# Designing a minibinder against SsrA-binding protein

The target is SsrA-binding protein from Actinomycetota: MSEANDRTVATNRRARHAFDLLDTWEAGLVLRGSEVKSLRDAKVQITESFGRPENGEIWLLGLHISPYSMSGGEGMGHDPDRPRKLLLHRAEIRRITERMNLEGLSLIPLRLYFKAGHAKVEIALARGRKLHDKRQALARREADREADRAMARGRRR

The starting binder is: MKTMREQLKEAILALIEANPEYQSVKDELLDGSITEDYYQLLANLVEYTDDDDEVLERAKEVIERYENQ

Computed backbone of the complex, before any changes:
């Protein structure tokens, strides 16, 4: 629970089992201050999360960061499951987007960690294993519909 | 005379203005949700900014000033 916190916060062990993992990148995350505090306490669930390119950016969806426990007990403005912008170089964004579109790949977070005080996520292009391709495609379509609804809700705020 | 916090915020806003892909960061900055650590935010944005221009160089100068105080 407490060891290795300076580096690793969460590991997506299911991803390494469910997918053939291809190229990986390190991305930054744009986080709220309360989210950073929750991450330092490892209050995060990474296993249902995935990356989605949108309008020249990449967003991490389905990442659950619990509200930070604070004096006052208020959960103001903190949607634990809000979409979060990833930071990547433009060439990386283009390459990831092109490969996802051309090869039908998913973008899956493998590990969330701190590096030199900054939250980072290791993300991978991933291909579902052949025996489960149909099930994975259906799950991806459902996740995409949920992501569209979540992005629409975020814009209304 | 500008405080270090003000210098950091100005550098962030200038970087956002120069890099359209950062517009979503502006919304979060203005609604106060990223109010805790402007140095961390600026350093994070600088790391991933590709255009090597005066805005980026000034952002790096502000970071260096913060780190050397």
């Amino acid at each position: 629970m407490s060891e290795a916190n300076d580096r690793t916060v969460a590991t997506n062990r299911r991803a390494r089992h469910a997918f053939d993992l291809l190229d990986t990148w390190e991305a930054g995350l744009v986080l709220r201050g309360s989210e950073v505090k929750s991450l330092r306490d490892a209050k995060v669930q990474i296993t249902e999360s995935f990356g989605r390119p949108e309008n020249g950016e990449i967003w991490l969806l389905g990442l659950h960061i619990s509200p930070y426990s604070m004096s006052g007990g208020e959960g103001m403005g903190h949607d634990p499951d809000r979409p979060r912008k990833l930071l990547l170089h433009r060439a990386e964004i283009r390459r990831i987007t092109e490969r996802m579109n051309l090869e039908g790949l998913s973008l899956i977070p493998l590990r969330l960690y701190f590096k030199a005080g900054h939250a980072k996520v290791e993300i991978a292009l991933a291909r579902g294993r052949k025996l489960h391709d149909k099930r994975q495609a259906l799950a991806r379509r459902e996740a995409d519909r949920e992501a569209d609804r979540a992005m629409a809700r975020g814009r209304r705020r | 005379m500008k405080t270090m916090r003000e210098q950091l915020k100005e550098a962030i806003l200038a970087l956002i203005e120069a890099n359209p892909e950062y517009q979503s960061v502006k919304d979060e900055l203005l609604d106060g949700s990223i109010t805790e650590d402007y140095y961390q935010l600026l350093a994070n944005l600088v790391e991933y900014t590709d255009d090597d221009d005066e805005v980026l160089e000034r952002a790096k100068e502000v970071i260096e000033r913060y780190e050397n105080q």

All structures and changes in binding described here are computed predictions, not measurements.

## 1. Does glutamate in place of Asp37 favour binding or disfavour it?

It is predicted to favour it. Asp37, in the binder's third helix, has no steady partner, whereas the longer glutamate reaches the target's Gly33. Elsewhere, the binder's Glu28 gains contact with the target's Val30 and a salt bridge to Arg32, which the binder's Ser33 stops touching. The benefit may come from these indirect changes. This variant becomes the running best.

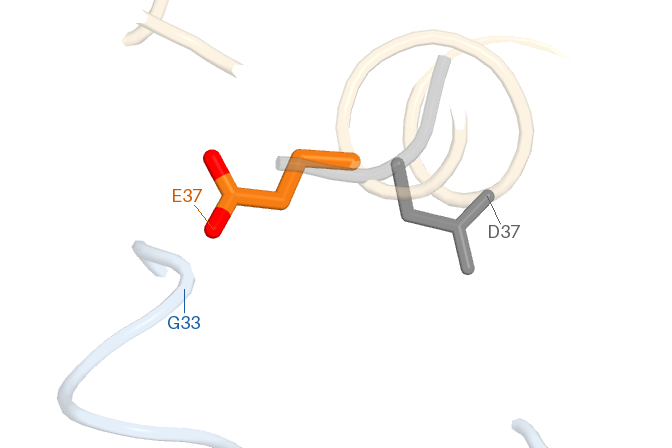
Glutamate in place of Asp37 near the target's Gly33, with the old side chain gray, the new one orange and target residues blue. Here and below, any dashes link polar atoms that lie close in one sampled model; a bond that most other predictions lack is treated as absent in the text.

## 2. Does phenylalanine in place of Glu47 strengthen binding?

No, predicted binding gets much weaker. Glu47, in the third helix, forms a salt bridge with the target's Lys120 while lying near the like-charged Glu26. With phenylalanine, the binder has no reliable placement on the target. Losing the salt bridge probably costs more than relieving the repulsion saves, so Glu47 stays.

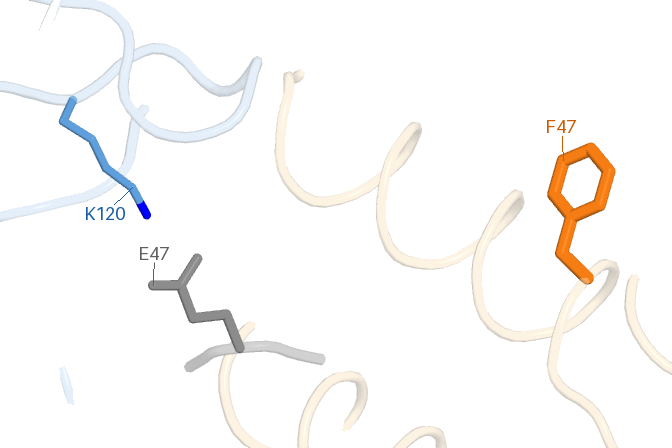
Phenylalanine in place of Glu47, overlaid on the earlier pose, with the target's Lys120.

## 3. Does valine in place of Tyr48 help or hurt?

It hurts predicted binding. From the third helix, Tyr48 lies against the target's Ala27, Gly28, Leu87, Leu88 and His89, and hydrogen-bonds to Lys120 and the Gly28 backbone. Valine keeps only the two leucines. New contacts elsewhere, including a salt bridge from the binder's Glu36 to the target's Arg40, come with losses at Arg90, Trp59 and Arg32. Valine seems too small to replace the ring and its hydroxyl, and is dropped.

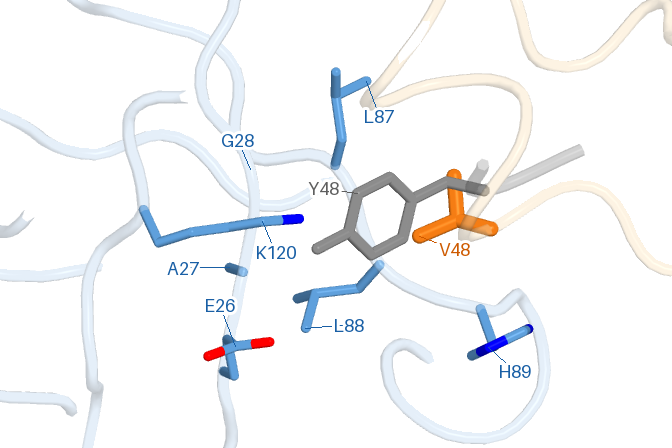
Valine in place of Tyr48, with target residues including Gly28, Leu87, Leu88, His89 and Lys120.

## 4. Would ordering serine in place of Tyr22 give me a better binder?

No, it is expected to give a much worse one. Tyr22 sits in a binder loop and only grazes the target's Lys85 and Leu87, yet the serine variant cannot be positioned with confidence. Such light contacts hardly explain the loss. The ring may support the loop's own shape, and it is retained.

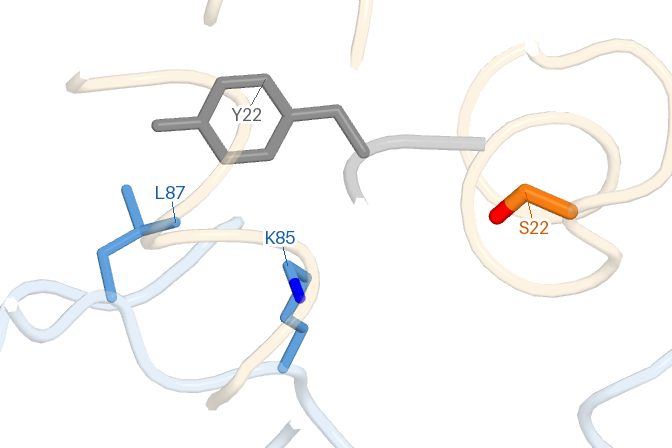
Serine in place of Tyr22, overlaid on the earlier pose, with the target's Lys85 and Leu87.

## 5. Does methionine in place of Asp50 make the binder stickier?

No, it is modelled as far less sticky. Asp50, in the loop after the third helix, rests against the target's His89 and hydrogen-bonds to it and to the Arg90 backbone. Methionine has no carboxylate to accept such bonds, which may be why no dependable binding arrangement emerges. The running best stands.

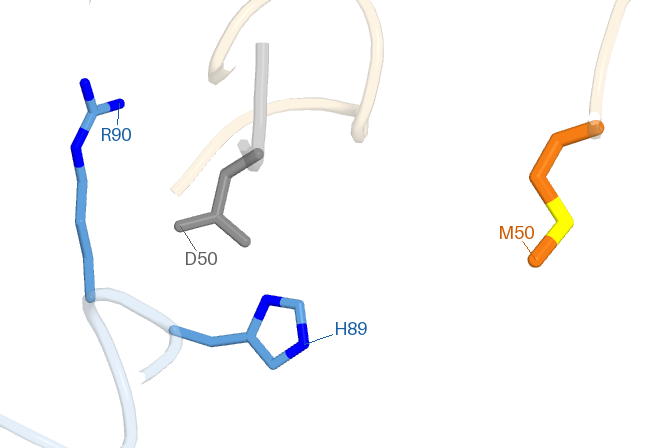
Methionine in place of Asp50, overlaid on the earlier pose, with the target's His89 and Arg90.

## 6. Does lysine in place of Tyr22 undermine what the running best does well?

Yes, predicted binding falls sharply. Tyrosine's faint contacts with the target's Lys85 and Leu87 give way to an uncertain placement of the whole binder. A positive charge near Lys85 may be unwelcome, but neutral serine fares poorly too, so the missing ring is the simpler explanation. Tyr22 stays.

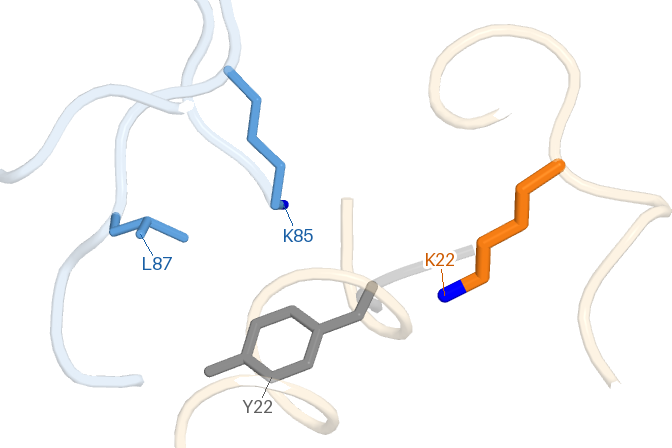
Lysine in place of Tyr22, overlaid on the earlier pose, with the target's Lys85 and Leu87.

## 7. Does tyrosine in place of Val25 favour binding or disfavour it?

It strongly disfavours it in the prediction. Val25, in the second helix, sits against the target's Lys85, and tyrosine also reaches Leu87. The binder's Glu21 gains packing on the target's Arg90 but loses its backbone hydrogen bond to Lys85. The binder's Ser24 leaves Trp59, and Glu28 loses its bridge to Arg32. The bulky ring appears to displace its neighbours, so valine is kept.

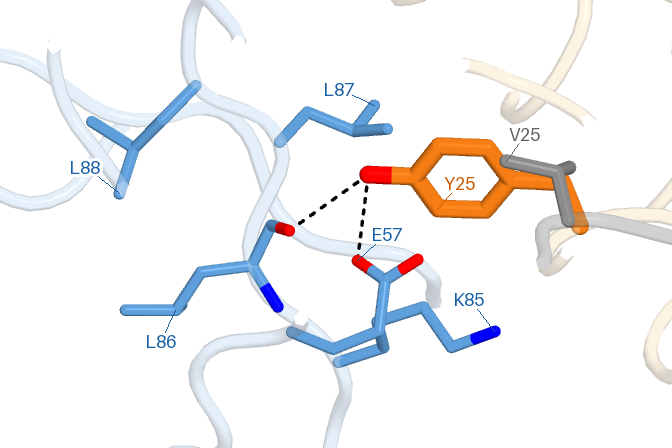
Tyrosine in place of Val25, with the old binder overlaid on the new pose, near the target's Glu57, Lys85 and Leu87.

## 8. Does leucine in place of Asp50 strengthen binding?

No, computed binding is far weaker, and the complex has no trustworthy geometry. Leucine is close to aspartate in size, but its side chain cannot hydrogen-bond to the target's His89 or Arg90 backbone. Together with methionine, it suggests that this loop position needs polar partners satisfied. Asp50 remains.

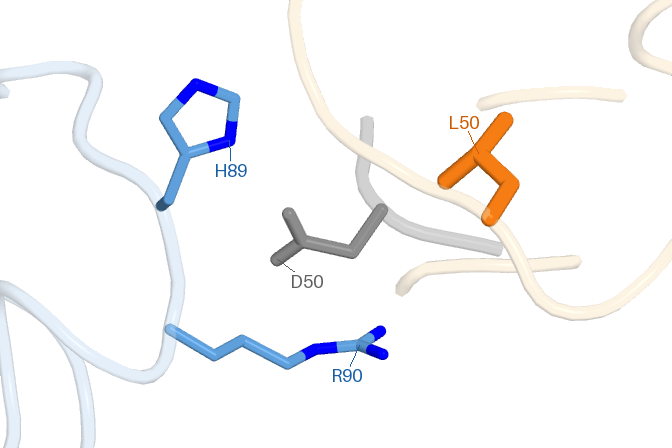
Leucine in place of Asp50, overlaid on the earlier pose, with the target's His89 and Arg90.

## 9. Does glutamine in place of Asn44 help or hurt?

It helps predicted binding. Asn44, in the third helix, hydrogen-bonds to the target's Leu29 backbone and touches Leu87. Glutamine keeps both and adds His118, while the binder's Glu21 gains packing against the target's Arg90. One more methylene seems to extend the reach while preserving the useful amide. Gln44 joins Glu37 in the running best.

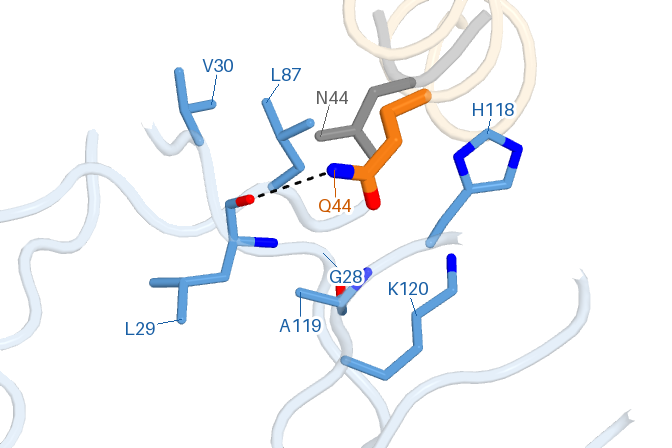
Glutamine in place of Asn44, with target residues including Leu29, Leu87 and His118.

## 10. Would ordering valine in place of Glu37 give me a better binder?

No, the prediction is a roughly equivalent one. Glutamate rests on the target's Gly33, whereas valine only brushes it. This suggests that neither the charge nor close packing at Gly33 is essential, and the contacts leave glutamate's earlier advantage over aspartate unsettled. Glu37 is kept.

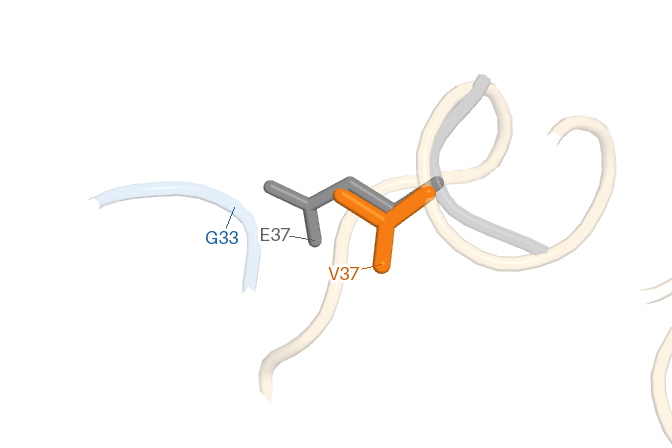
Valine in place of Glu37 near the target's Gly33.

## 11. Does asparagine in place of Gln40 make the binder stickier?

Yes, it is predicted to be stickier. In the running best, Gln40 of the third helix only skims the target's Gly117 and His118. Asparagine settles against His118, although the binder's Gln44 loses contact with the target's Leu87. The shorter amide may fit better now that Gln44, one helical turn away, also touches His118. Asn40 is carried forward with Glu37 and Gln44.

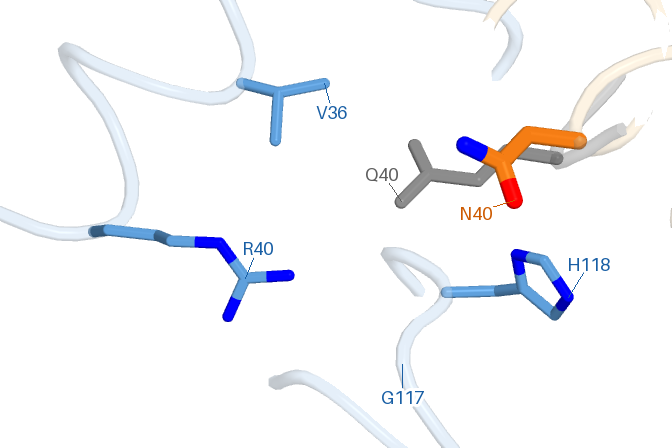
Asparagine in place of Gln40, with the target's Val36, Arg40, Gly117 and His118.

## 12. Does valine in place of Ser24 undermine what the running best does well?

Yes, it lowers predicted binding. Ser24, in the second helix, hydrogen-bonds to the target's Glu57 through both side chain and backbone, and touches Trp59. Valine touches Trp59 and Lys85 but makes neither bond. The binder's Val25 also moves from the target's Lys85 to Val30, Glu28 leaves Val30, and Tyr48 loses a backbone hydrogen bond to His89. The new packing apparently cannot repay the lost bonds, so serine stays.

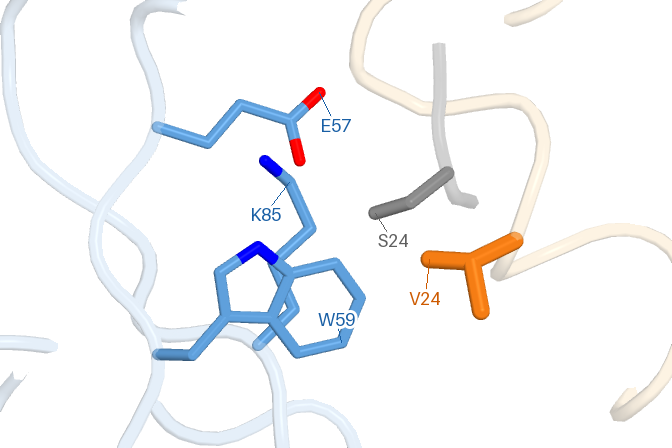
Valine in place of Ser24, with the target's Glu57, Trp59 and Lys85.

## 13. Does methionine in place of Glu28 favour binding or disfavour it?

It is computed to disfavour it heavily. Glu28, in the second helix, lies against the target's Val30 and forms salt bridges with both Arg32 and Arg82. Methionine offers similar length without the charge, and no convincing complex results. The two arginines probably need an acidic partner. The substitution is discarded.

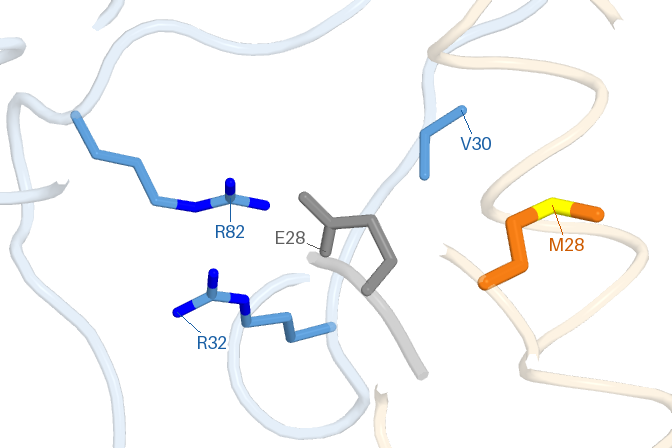
Methionine in place of Glu28, overlaid on the earlier pose, with the target's Val30, Arg32 and Arg82.

## 14. Does aspartate in place of Tyr48 strengthen binding?

No, predicted binding weakens greatly, and the binder's position becomes uncertain. Aspartate could in principle pair with the target's Lys120, but it is probably too short and polar to cover the patch from Ala27 and Gly28 to Leu87, Leu88 and His89. Tyr48 is retained.

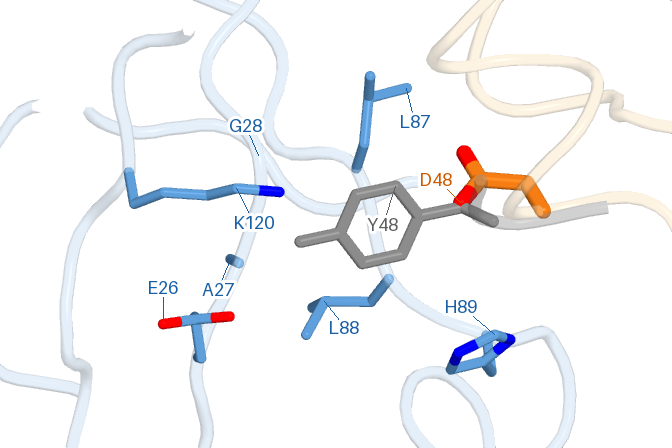
Aspartate in place of Tyr48, overlaid on the earlier pose, with target residues including Gly28, Leu87, His89 and Lys120.

## 15. Does glutamine in place of Pro20 help or hurt?

It hurts badly, by prediction. Pro20, in a binder loop, makes only glancing contact with the target's Arg90. Glutamine has no steady partner, while the binder's Gln44 regains the target's Leu87. These contacts do not explain so large a drop. Proline's rigidity may hold its neighbours Asn19 and Glu21 ready for Arg90, and it stays.

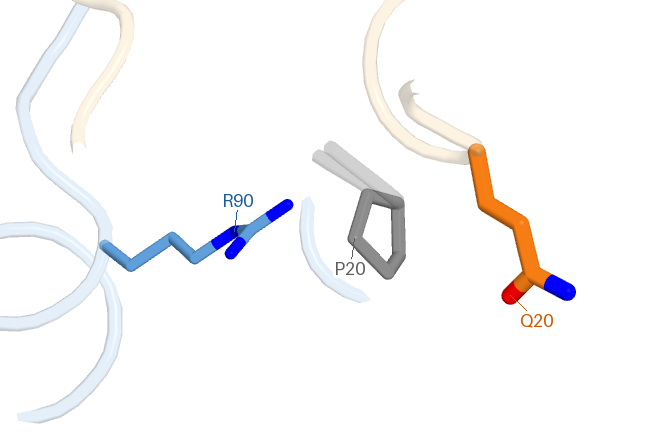
Glutamine in place of Pro20 near the target's Arg90.

## 16. Would ordering asparagine in place of Tyr48 give me a better binder?

No, a far worse one is expected, with no reliable placement on the target. Asparagine can hydrogen-bond, but it lacks tyrosine's reach toward the target's Gly28 and Lys120 and its broad face against Leu87, Leu88 and His89. Valine, aspartate and asparagine all point to a need for the large ring. The running best is unchanged.

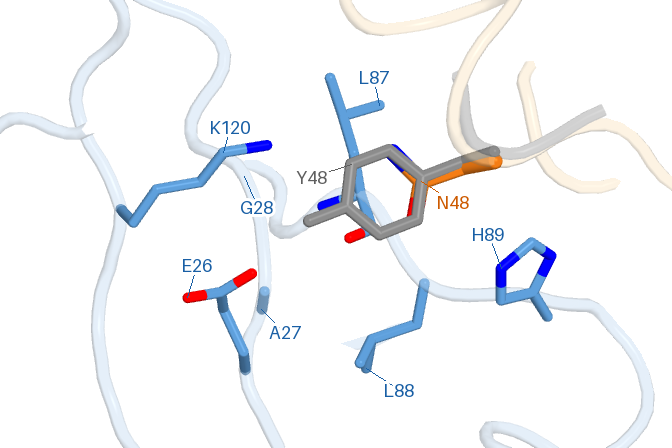
Asparagine in place of Tyr48, with target residues including Gly28, Leu87, His89 and Lys120.

## 17. Does aspartate in place of Glu28 make the binder stickier?

No, it is predicted to be much less sticky, and its position on the target is unresolved. Aspartate keeps the charge but is one methylene shorter, perhaps too short to lie against the target's Val30 and bridge Arg32 and Arg82. Taken with methionine, this implies that both length and charge matter. Glu28 remains.

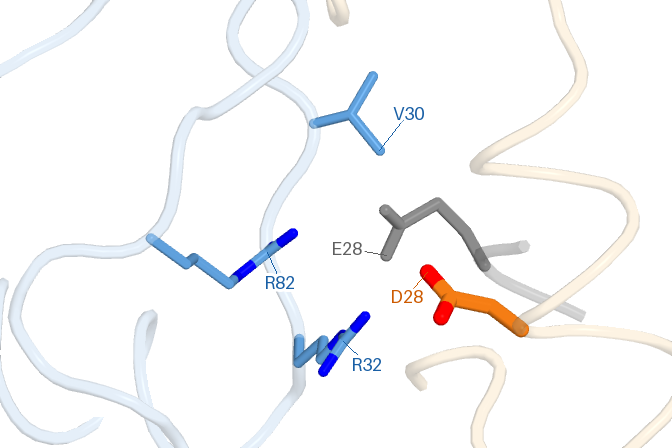
Aspartate in place of Glu28, overlaid on the earlier pose, with the target's Val30, Arg32 and Arg82.

## 18. Does methionine in place of Leu30 undermine what the running best does well?

No, it keeps pace in predicted binding. Leu30, in a binder loop, scarcely reaches the target's Arg32, and methionine makes no lasting contact. Exchanging similar hydrophobic residues at the edge of the interface seems to matter little. Leucine is kept.

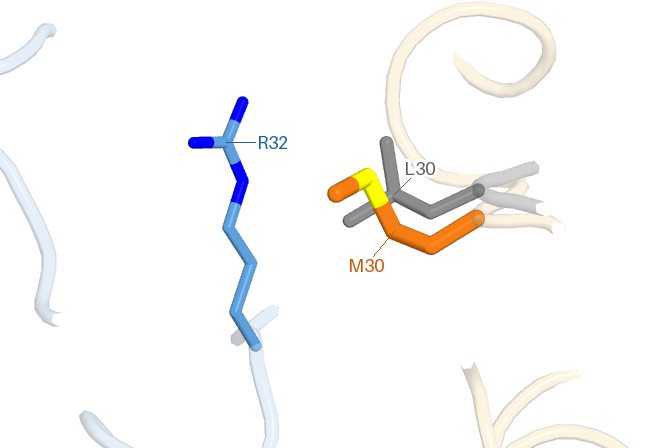
Methionine in place of Leu30 near the target's Arg32.

## 19. Does tyrosine in place of Leu45 favour binding or disfavour it?

It disfavours predicted binding by a wide margin. Leu45, in the third helix, rests on the target's Leu87. Tyrosine adds Val30 and a hydrogen bond to Lys85, but the binder shifts. Its Leu41 gains the target's Val30 and its Glu54 gains Arg90, while Asn19 and Glu21 lose their polar links to Arg90, and Glu21 its bond to Lys85. The binder's Arg58 also ends up near the like-charged Arg90. The larger ring seems to lever the binder out of place, and is not adopted.

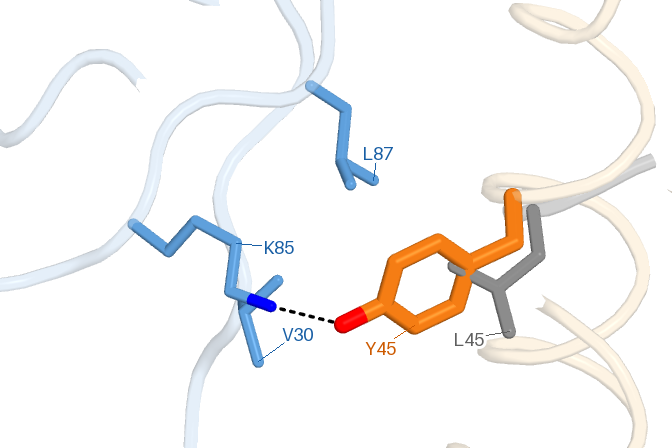
Tyrosine in place of Leu45, with the target's Val30, Lys85 and Leu87.

## What does this target want from a binder?

The best design overall carries glutamate in place of Asp37, asparagine in place of Gln40 and glutamine in place of Asn44. It is predicted to bind far better than the starting binder, with a confidently modelled interface.

Its sequence is: MKTMREQLKEAILALIEANPEYQSVKDELLDGSITEEYYNLLAQLVEYTDDDDEVLERAKEVIERYENQ

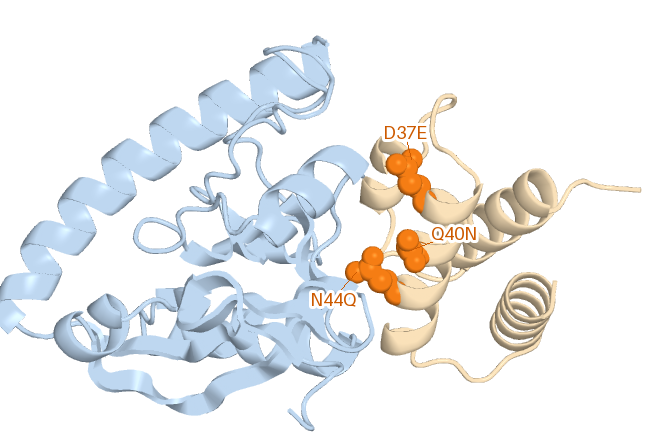
The final complex, with the target pale blue, the binder pale orange and the side chains that differ from the start as orange spheres.

The predictions favour tyrosine at binder position 48, covering the target's surface around Gly28 and Leu87, with compact hydrophobic residues at 25 and 45. They favour amides along the third helix: Gln44 bonds to the target's Leu29 backbone and shares His118 with Asn40.

Around this centre, they favour well-placed acids and hydrogen bonds. The binder's Glu28 pairs with the target's Arg32 and Arg82, Glu47 with Lys120, Asp50 with His89 and the Arg90 backbone, and Ser24 with Glu57. The binder's Asn19, Glu21 and Asp51 also engage the target's Arg90, though none is tested by substitution.

The predictions argue against hydrophobic replacements at binder positions 24, 28, 47 and 50, shortening Glu28 or Tyr48, and enlarging Val25 or Leu45 to tyrosine, where added local contacts cost others elsewhere. They also favour keeping Pro20 and Tyr22, despite their modest contact with the target. There is more latitude at position 30, which accepts leucine or methionine, and at 37, which accepts glutamate or valine.